Side-chain replacements in an antibody Fv against a Brochothrix DUF2507 protein

The target was a DUF2507 domain-containing protein from Brochothrix.

Target sequence: MTDTMTSPSPQLGYELMRHFVLPDILGEESHSLLYLLGKNLGRKFTFSSIPELQAFFIEAGWGGLNVKSESKDAIVFRLEGEPVKKAFALNAEHSFNLEAGFLASNFTSITGCYTEAAEEISKQRVSITVKWDRKESSTIV

Starting Fv, numbered sequentially along each chain: VH: QITLKESGPTLVKPTQTLTLTCTFSGFSLDDDGVVVSWIRQPPGKALEWLASIFFSDRTEYNPSLKSRLTVTKDTSKNQVVLTMTNMDPVDTATYYCARFGEKAFDYWGQGTLVTVSS VL: DIQMTQSPSSLSTSVGDRVTITCRASQDIGDYLAWYQQKPGKAPKLLIYDADTLHSGVASRFSGSGSGTDFTFTISSLQPEDVATYFCQQDLTNYYTFGQGTKLEIK

This is the structural model for those sequences.
């Protein structure tokens, strides 16, 4: 297979863990727990810019992260690509809260403000709204 | 009422730099999801997106033209400025500024024809 | 770069006729597609976004459909004021691209 020359990551292994094992472990609380796990992951893999986050999403096999809008206290991303299509093909109710929590943690670092994120899924389209509270500092660790 | 209007020179010589100003009213770049963009249309041809600018001064440029384009803003004057270097006769076009609202380019300026010739 | 190809390039038909214009994307763009109307010497006017949603104030005779790579724009009953060029635009990415346009005329 020509794919293995440029990206040797074991794609099946990732898919089994993300789409089957992890939901089985997390159970009925999986969507909210994925968000918290994503935040923890973002503390371990922290970036200082949107281009770096976009590159990481591609490398991690999470999909293409496109900025669609931004304001003084929010940014909206669209998450697209083959990983998103596969996720919905395997489970129509798939949650991208892992990715949302990851973005929330990274934007807390980028903005210096407490930040939360929310997924919005419609017609198997994924948007993640990242919103920070400009009145609340997060500079104390 | 939301309006946008392009202003600047209508005739430019080859190799010169074009500077166009978009003056808008009825909205702010602070409005949620709002982006101001520059789009051109050569006579009888398709529209071509050039550049966008966001509240944060973050900019995005058409990759084929990126080295020639600069977009800046003055939020106190509700203005966005396009600079395009090394103009060529193929750059003759009507230049529009437009607002990308939540879903699409919902408001456009009237456009200004810029002719590049000796 | 996502290329948008429209068909036909021009169309001449009668008042009251149904008009159909197609747009094809070079890759899957989901439903991130808009349709615009442009009259001679004027700026484009938004008609449809998200492939099938009418913009506020747009007449109900206009409609859109499709997803992925193949999209259709329809005028159910052509009116004299609909003489214009129509074109599609993808917004999957912030690197927007436009179709070349379809010029619509009345016989």
């Amino acid at each position: 297979m020509t794919d293995t020359m440029t990206s040797p990551s074991p794609q099946l292994g990732y898919e089994l863990m993300r789409h089957f094992v992890l939901p089985d472990i997390l159970g009925e609380e999986s969507h909210s727990l994925l968000y918290l796990l994503g935040k923890n992951l973002g503390r371990k893999f922290t970036f200082s810019s949107i281009p770096e986050l976009q590159a990481f999403f591609i490398e991690a096999g999470w999909g293409g992260l496109n900025v669609k809008s931004e304001s003084k206290d929010a940014i909206v991303f669209r998450l697209e690509g083959e990983p998103v299509k596969k996720a919905f093909a395997l489970n129509a109710e798939h949650s991208f809260n892992l990715e949302a929590g990851f973005l929330a943690s990274n934007f807390t670092s980028i903005t210096g403000c407490y930040t939360e994120a929310a997924e919005e899924i419609s017609k198997q389209r994924v948007s993640i709204t990242v919103k920070w509270d400009r009145k609340e500092s997060s500079t104390i660790v | 009422q939301i309006t946008l209007k392009e202003s600047g020179p209508t005739l430019v010589k080859p190799t010169q730099t074009l500077t166009l100003t978009c003056t808008f009213s009825g909205f702010s770049l602070d409005d949620d999801g709002v982006v101001v963009s520059w789009i051109r249309q050569p006579p009888g041809k398709a529209l071509e997106w050039l550049a966008s600018i966001f509240f944060s001064d973050r900019t995005e440029y058409n990759p084929s033209l990126k080295s020639r384009l600069t977009v800046t803003k003055d939020t106190s004057k509700n203005q966005v400025v396009l600079t395009m270097t090394n103009m060529d006769p193929v750059d003759t076009a009507t230049y529009y500024c437009a607002r990308f609202g939540e879903k699409a380019f919902d408001y456009w300026g009237q456009g200004t024809l810029v002719t590049v010739s000796s | 770069d996502i290329q948008m190809t429209q068909s036909p390039s021009s169309l001449s038909t009668s008042v009251g006729d149904r008009v159909t214009i197609t747009c094809r994307a070079s890759q899957d763009i989901g439903d991130y597609l808009a349709w615009y109307q442009q009259k001679p010497g004027k700026a484009p006017k938004l008609l449809i976004y998200d492939a099938d949603t009418l913009h506020s104030g747009v007449a109900s005779r206009f409609s859109g459909s499709g997803s992925g790579t193949d999209f259709t724009f329809t005028i159910s009953s052509l009116q004299p004021e609909d003489v214009a060029t129509y074109f599609c635009q993808q917004d999957l990415t912030n690197y927007y691209t436009f179709g070349q346009g379809t010029k619509l005329e009345i016989k």

All structures and binding effects described here were computed rather than measured, and would need testing in the laboratory.

The first mutant changed heavy-chain Glu60 to Tyr, a probable large improvement in binding over the starting design. The glutamate, in CDR-H2, had made no lasting contact with the target, and the tyrosine only grazed target Val67. Elsewhere, heavy-chain Asp30 gained a backbone-to-backbone hydrogen bond with target Lys72. These modest changes did not readily explain so large an effect, although removing a negative charge from the region facing target Glu70 may have helped. This mutant became the working design.

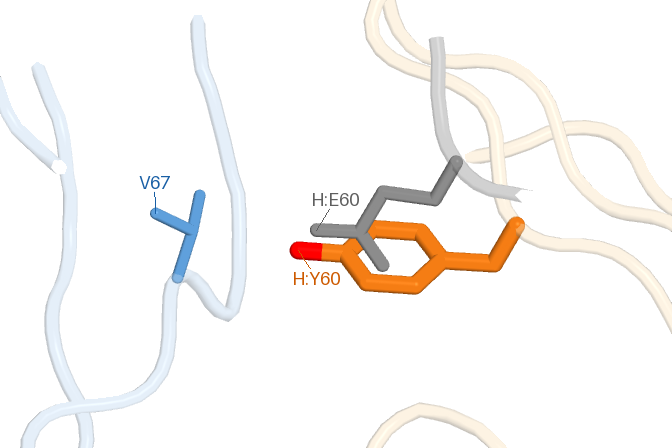
Heavy-chain Glu60 to Tyr near target Val67, with the old side chain in gray, the new one in orange and the target in blue. Here and below, any dashes link polar atoms that lie close in one sampled model; the discussion ignores those that don't recur across predictions.

Heavy-chain Arg58 to Tyr, when placed in the working design, seemed strongly unfavorable to predicted binding. This CDR-H2 arginine had rested against target Val67 and formed a salt bridge with target Glu70, both on one strand. Tyrosine could not supply that positive charge, which was a likely cause of the decline. The mutant could not be positioned reliably on the target, so its new contacts were unknown. Arg58 was kept.

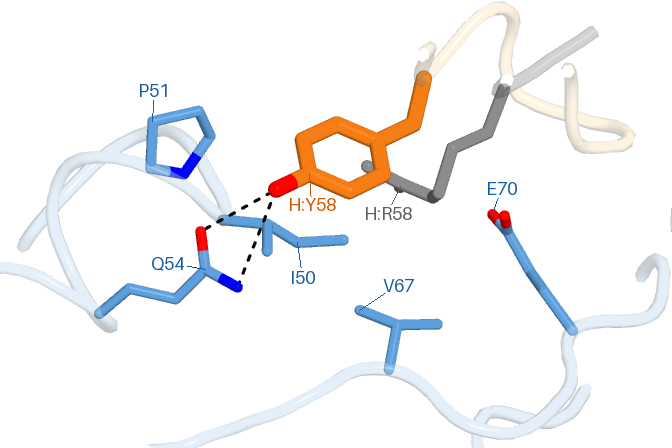
Heavy-chain Arg58 to Tyr, with target Ile50, Pro51, Gln54, Val67 and Glu70.

In terms of predicted binding, heavy-chain Ser56 to Phe made the Fv inferior to the working design. The serine side chain, also in CDR-H2, had hydrogen-bonded to target Glu70. Phenylalanine bonded to that residue through its backbone instead, and laid its ring against target Glu70, Trp132 and Ile140. The added packing apparently did not make up for losing a small hydrogen-bond donor beside a carboxylate, and the serine stayed.

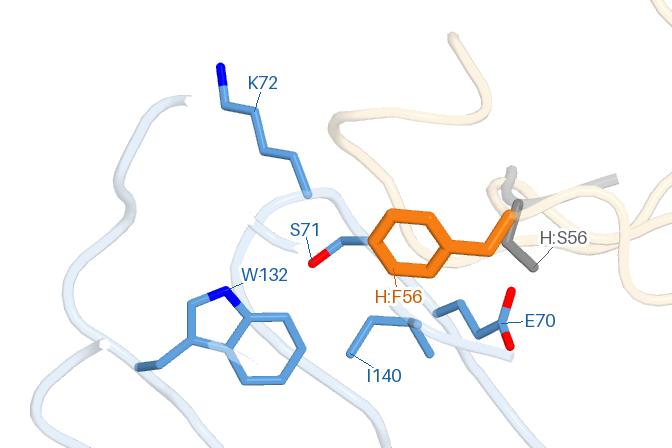
Heavy-chain Ser56 to Phe, with target Glu70, Ser71, Lys72, Trp132 and Ile140.

The mutant bearing light-chain Asn94 to Trp was predicted to engage the target far less tightly than the working design did. From CDR-L3, the asparagine had formed a hydrogen bond to the backbone of target Val67. No trustworthy arrangement of the complex emerged with tryptophan. Plausibly, its bulky ring could neither reproduce the bond made by the compact amide nor fit so close to the target strand. Asn94 was retained.

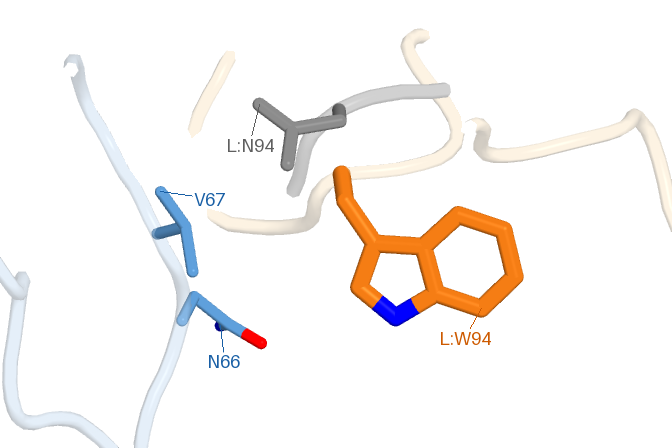
Light-chain Asn94 to Trp, with target Asn66 and Val67.

In the mutant combining heavy-chain Asp30 to Glu and heavy-chain Phe100 to Tyr, predicted recognition of the target was better. In CDR-H1, Glu30 preserved the backbone hydrogen bond with target Lys72, and its longer side chain now lay against that lysine. In CDR-H3, Phe100 had lacked a stable contact, whereas Tyr100 leaned on target Lys68. That lysine also gained a salt bridge with light-chain Asp91 and a hydrogen bond with light-chain Tyr96. Fuller engagement of the two lysines may have accounted for the gain, but neither replacement was tested alone, so neither could be given the credit. Both entered the working design.

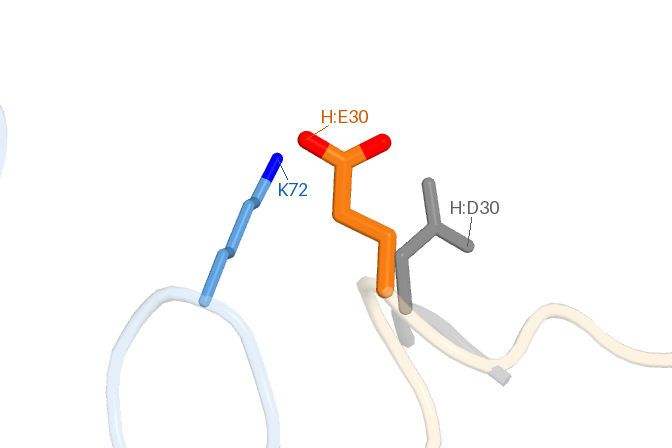
Heavy-chain Asp30 to Glu, with target Lys72.

Modeling suggested that, upon replacement of light-chain Asp31 with Gly, the Fv retained roughly the same affinity. The CDR-L1 aspartate had lain against target Arg125 and formed a salt bridge with it, while glycine hardly reached it. The salt bridge from light-chain Asp50 to that arginine also disappeared, but so did a close approach between the arginine and the positively charged heavy-chain Lys103. Relief of this repulsion may have offset the lost attraction. The working design kept its aspartate.

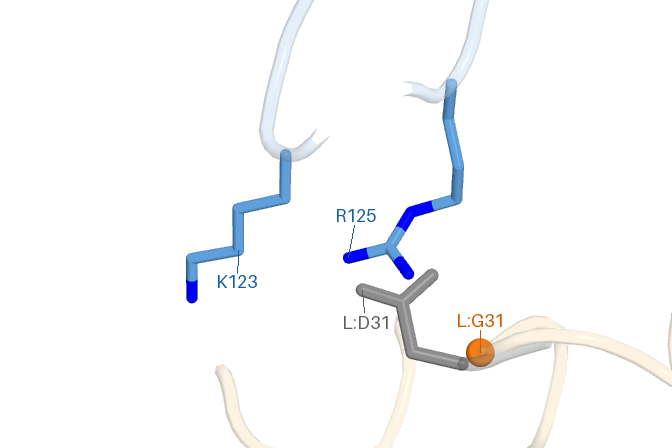
Light-chain Asp31 to Gly, with target Lys123 and Arg125.

Heavy-chain Gly33 to Ile was a probable improvement in binding to the target. The CDR-H1 glycine had offered only a backbone hydrogen bond to target Ser69. Isoleucine kept this bond and settled against target Ser69, Glu70, Ala74 and Val76. Nearby, heavy-chain Val34 gained a backbone hydrogen bond to target Ser69, heavy-chain Val35 came to rest on the same serine, and heavy-chain Ser56 added a backbone hydrogen bond to target Glu70. The branched hydrophobic side chain probably covered a nonpolar patch that glycine had left open, and may also have steadied the loop. Ile33 was carried forward.

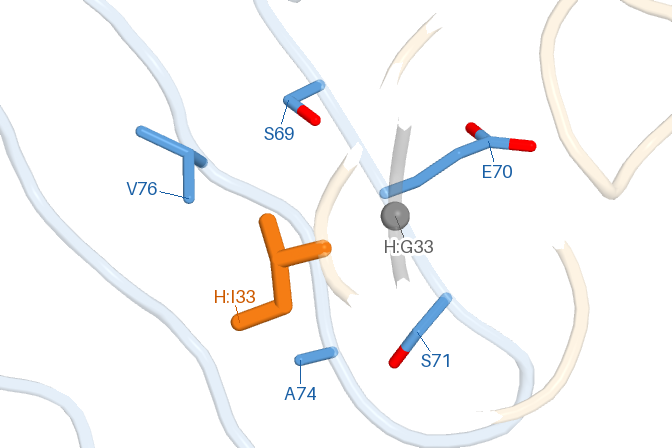
Heavy-chain Gly33 to Ile, with target Ser69, Glu70, Ser71, Ala74 and Val76.

Placed in this working design, heavy-chain Phe54 to Tyr seemed largely inconsequential for predicted binding. The CDR-H2 phenylalanine had stretched along target Val67, Lys68, Ser69 and Glu70. Tyrosine maintained the packing on the last three and met Val67 through a hydrogen bond to its backbone. A hydroxyl must give up bonds to water when it enters an interface, which may be why the new bond brought no clear benefit. Phe54 remained.

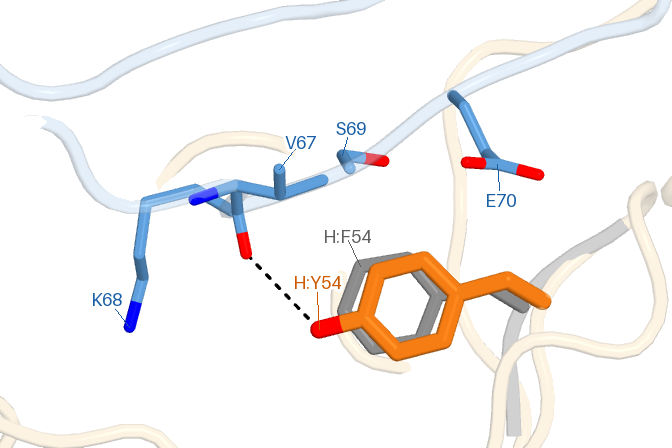
Heavy-chain Phe54 to Tyr, with target Val67, Lys68, Ser69 and Glu70.

As for expected binding, light-chain Leu92 to Ser left the Fv about on par with the working design. The CDR-L3 leucine had only brushed target Asn66, Lys68, Arg78 and Glu80, and serine kept faint contact with the last two. A hydrogen bond between light-chain Asn94 and target Asn66 was lost without evident cost. The leucine presumably buried too little surface for its size to matter much. The replacement was not adopted.

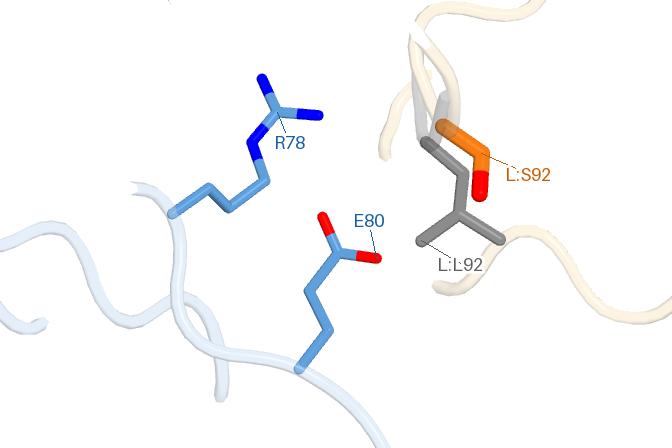
Light-chain Leu92 to Ser, with target Arg78 and Glu80.

The Fv bearing heavy-chain Arg58 to Glu was computed to hold the target less tightly than the working design did. Glutamate made no persistent target contact, giving up both the packing on target Val67 and the salt bridge with target Glu70. A new backbone-to-backbone hydrogen bond between heavy-chain Val34 and target Glu70 did not compensate. Together with the earlier tyrosine mutant, this suggested that the position needed a long, positively charged side chain. Arg58 again stayed.

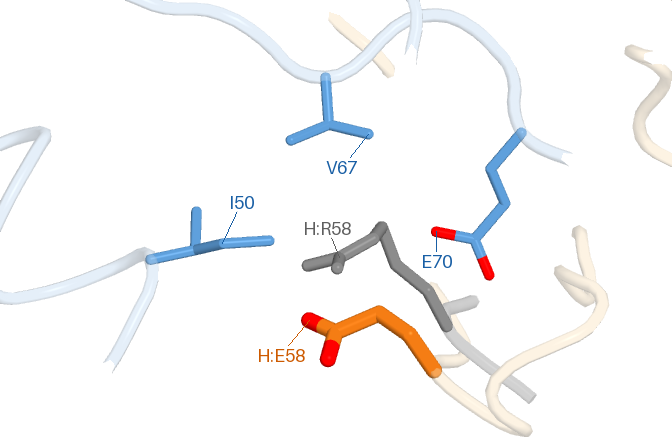
Heavy-chain Arg58 to Glu, with target Ile50, Val67 and Glu70.

In the heavy-chain Ser56 to Asp mutant, modeled recognition of the target was poorer. Serine had by now been bonding to target Glu70 through both its backbone and its hydroxyl. Aspartate kept only the backbone bond and brought a negative charge close to that glutamate. Repulsion probably contributed, but the feature shared with the phenylalanine mutant was the missing hydroxyl, which pointed to the value of its hydrogen bond. Ser56 was kept.

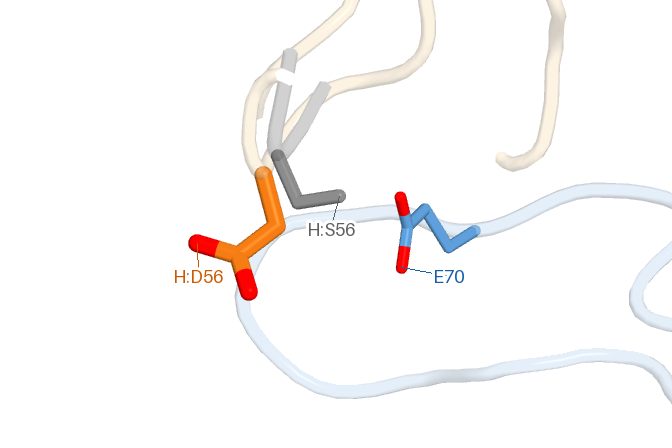
Heavy-chain Ser56 to Asp, with target Glu70.

Modeling indicated that, with light-chain Tyr32 to Ile, the Fv kept about the same affinity. Like the tyrosine, isoleucine at this CDR-L1 position sat against target Arg78 and Arg125, so an aromatic ring appeared dispensable. The surrounding contacts shifted, however. Light-chain Asp31 gave up its packing and salt bridge with target Arg125 and moved against target Lys123, while heavy-chain Ile33 lost its packing on target Val76. Light-chain Asp91 and Thr93 gained backbone hydrogen bonds to target Lys68, perhaps balancing those losses. The working design was left unchanged.

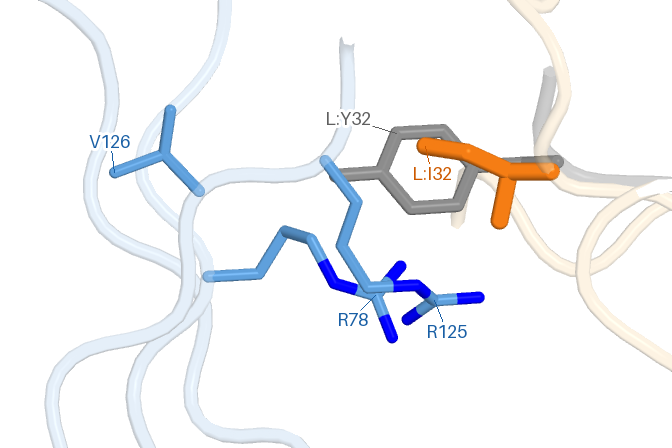
Light-chain Tyr32 to Ile, with target Arg78, Arg125 and Val126.

Heavy-chain Val35 to Ser together with heavy-chain Phe55 to Gln was a probable impairment of binding. In CDR-H1, valine had rested on target Ser69, which the smaller serine scarcely reached. In CDR-H2, glutamine still lay against target Ser71 and Lys72, as phenylalanine had. Light-chain Asn94 also lost its hydrogen bond to target Asn66, though that loss had been tolerated before. Exchanging hydrophobic side chains for polar ones may have loosened the packing, but the cost could not be assigned to either replacement. Neither was carried forward.

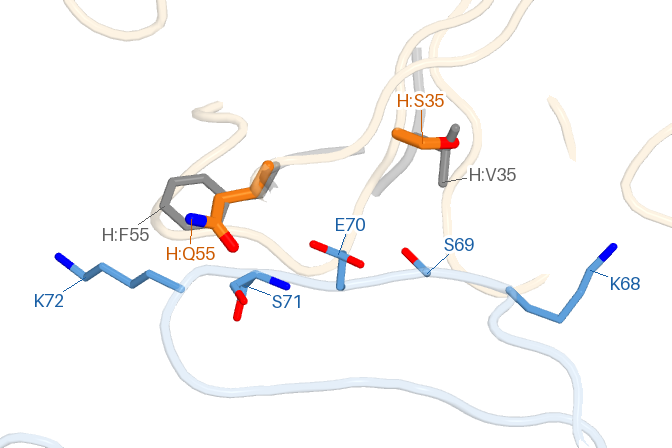
Heavy-chain Val35 to Ser and Phe55 to Gln, with target Lys68, Ser69, Glu70, Ser71 and Lys72.

Heavy-chain Glu30 to Gln and heavy-chain Lys103 to Thr, placed together in the working design, seemed to make little difference to predicted binding. Glutamine preserved both the backbone hydrogen bond and the packing with target Lys72, suggesting that these contacts did not require a negative charge. In CDR-H3, the lysine had only skimmed target Glu120, and threonine found no regular partner. Light-chain Asp91 gained a backbone hydrogen bond to target Lys68, while light-chain Asn94 lost its bond to target Asn66. The pair was not adopted.

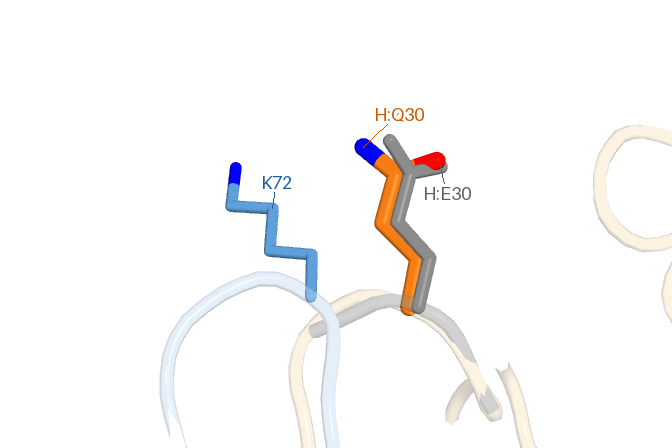
Heavy-chain Glu30 to Gln, with target Lys72.

The best design overall carried four heavy-chain replacements: Asp30 to Glu, Gly33 to Ile, Glu60 to Tyr and Phe100 to Tyr. It was predicted to bind far better than the starting Fv, and its interface was modeled with confidence.

Final sequence: VH: QITLKESGPTLVKPTQTLTLTCTFSGFSLEDDIVVVSWIRQPPGKALEWLASIFFSDRTYYNPSLKSRLTVTKDTSKNQVVLTMTNMDPVDTATYYCARYGEKAFDYWGQGTLVTVSS VL: DIQMTQSPSSLSTSVGDRVTITCRASQDIGDYLAWYQQKPGKAPKLLIYDADTLHSGVASRFSGSGSGTDFTFTISSLQPEDVATYFCQQDLTNYYTFGQGTKLEIK

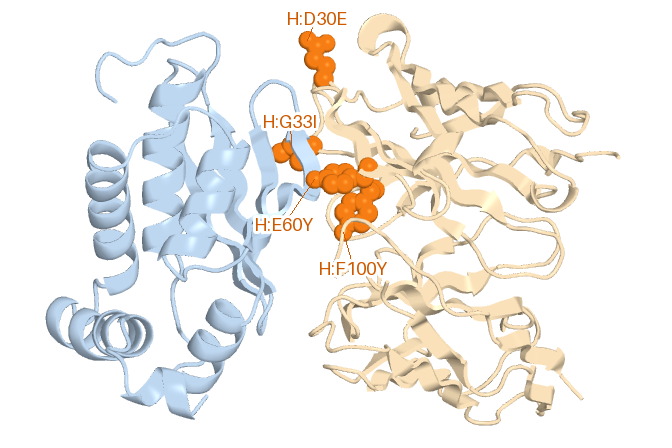
The whole final complex, with the target in pale blue, the Fv in pale orange and the side chains that differ from the start as orange spheres.

Taken together, the predictions favored a binder that followed the target strand from Asn66 to Ser71 and reached the adjoining Lys72. Target Glu70 was best served by a positive arginine at heavy-chain 58 and a small hydrogen-bonding serine at heavy-chain 56, while a compact asparagine at light-chain 94 suited the backbone of target Val67. Around these polar contacts, the models preferred a branched hydrophobic residue at heavy-chain 33, accepted either phenylalanine or tyrosine at heavy-chain 54, and favored keeping heavy-chain Val35 and Phe55, which were tested only as a pair. They also favored heavy-chain Tyr60, and heavy-chain Glu30 together with Tyr100, although neither tyrosine held a steady target contact in the final model.

The light chain met the target's basic residues with aspartates: Asp28 paired with target Lys85, Asp31 and Asp50 with target Arg125, Asp52 with target Lys123, and Asp91 with target Lys68 and Arg78. Parts of this side appeared forgiving, since light-chain positions 31, 32 and 92 each accepted a smaller residue. The predictions argued against placing acidic or aromatic residues at heavy-chain 56 and 58, putting a bulky ring at light-chain 94, or making heavy-chain 35 and 55 polar together.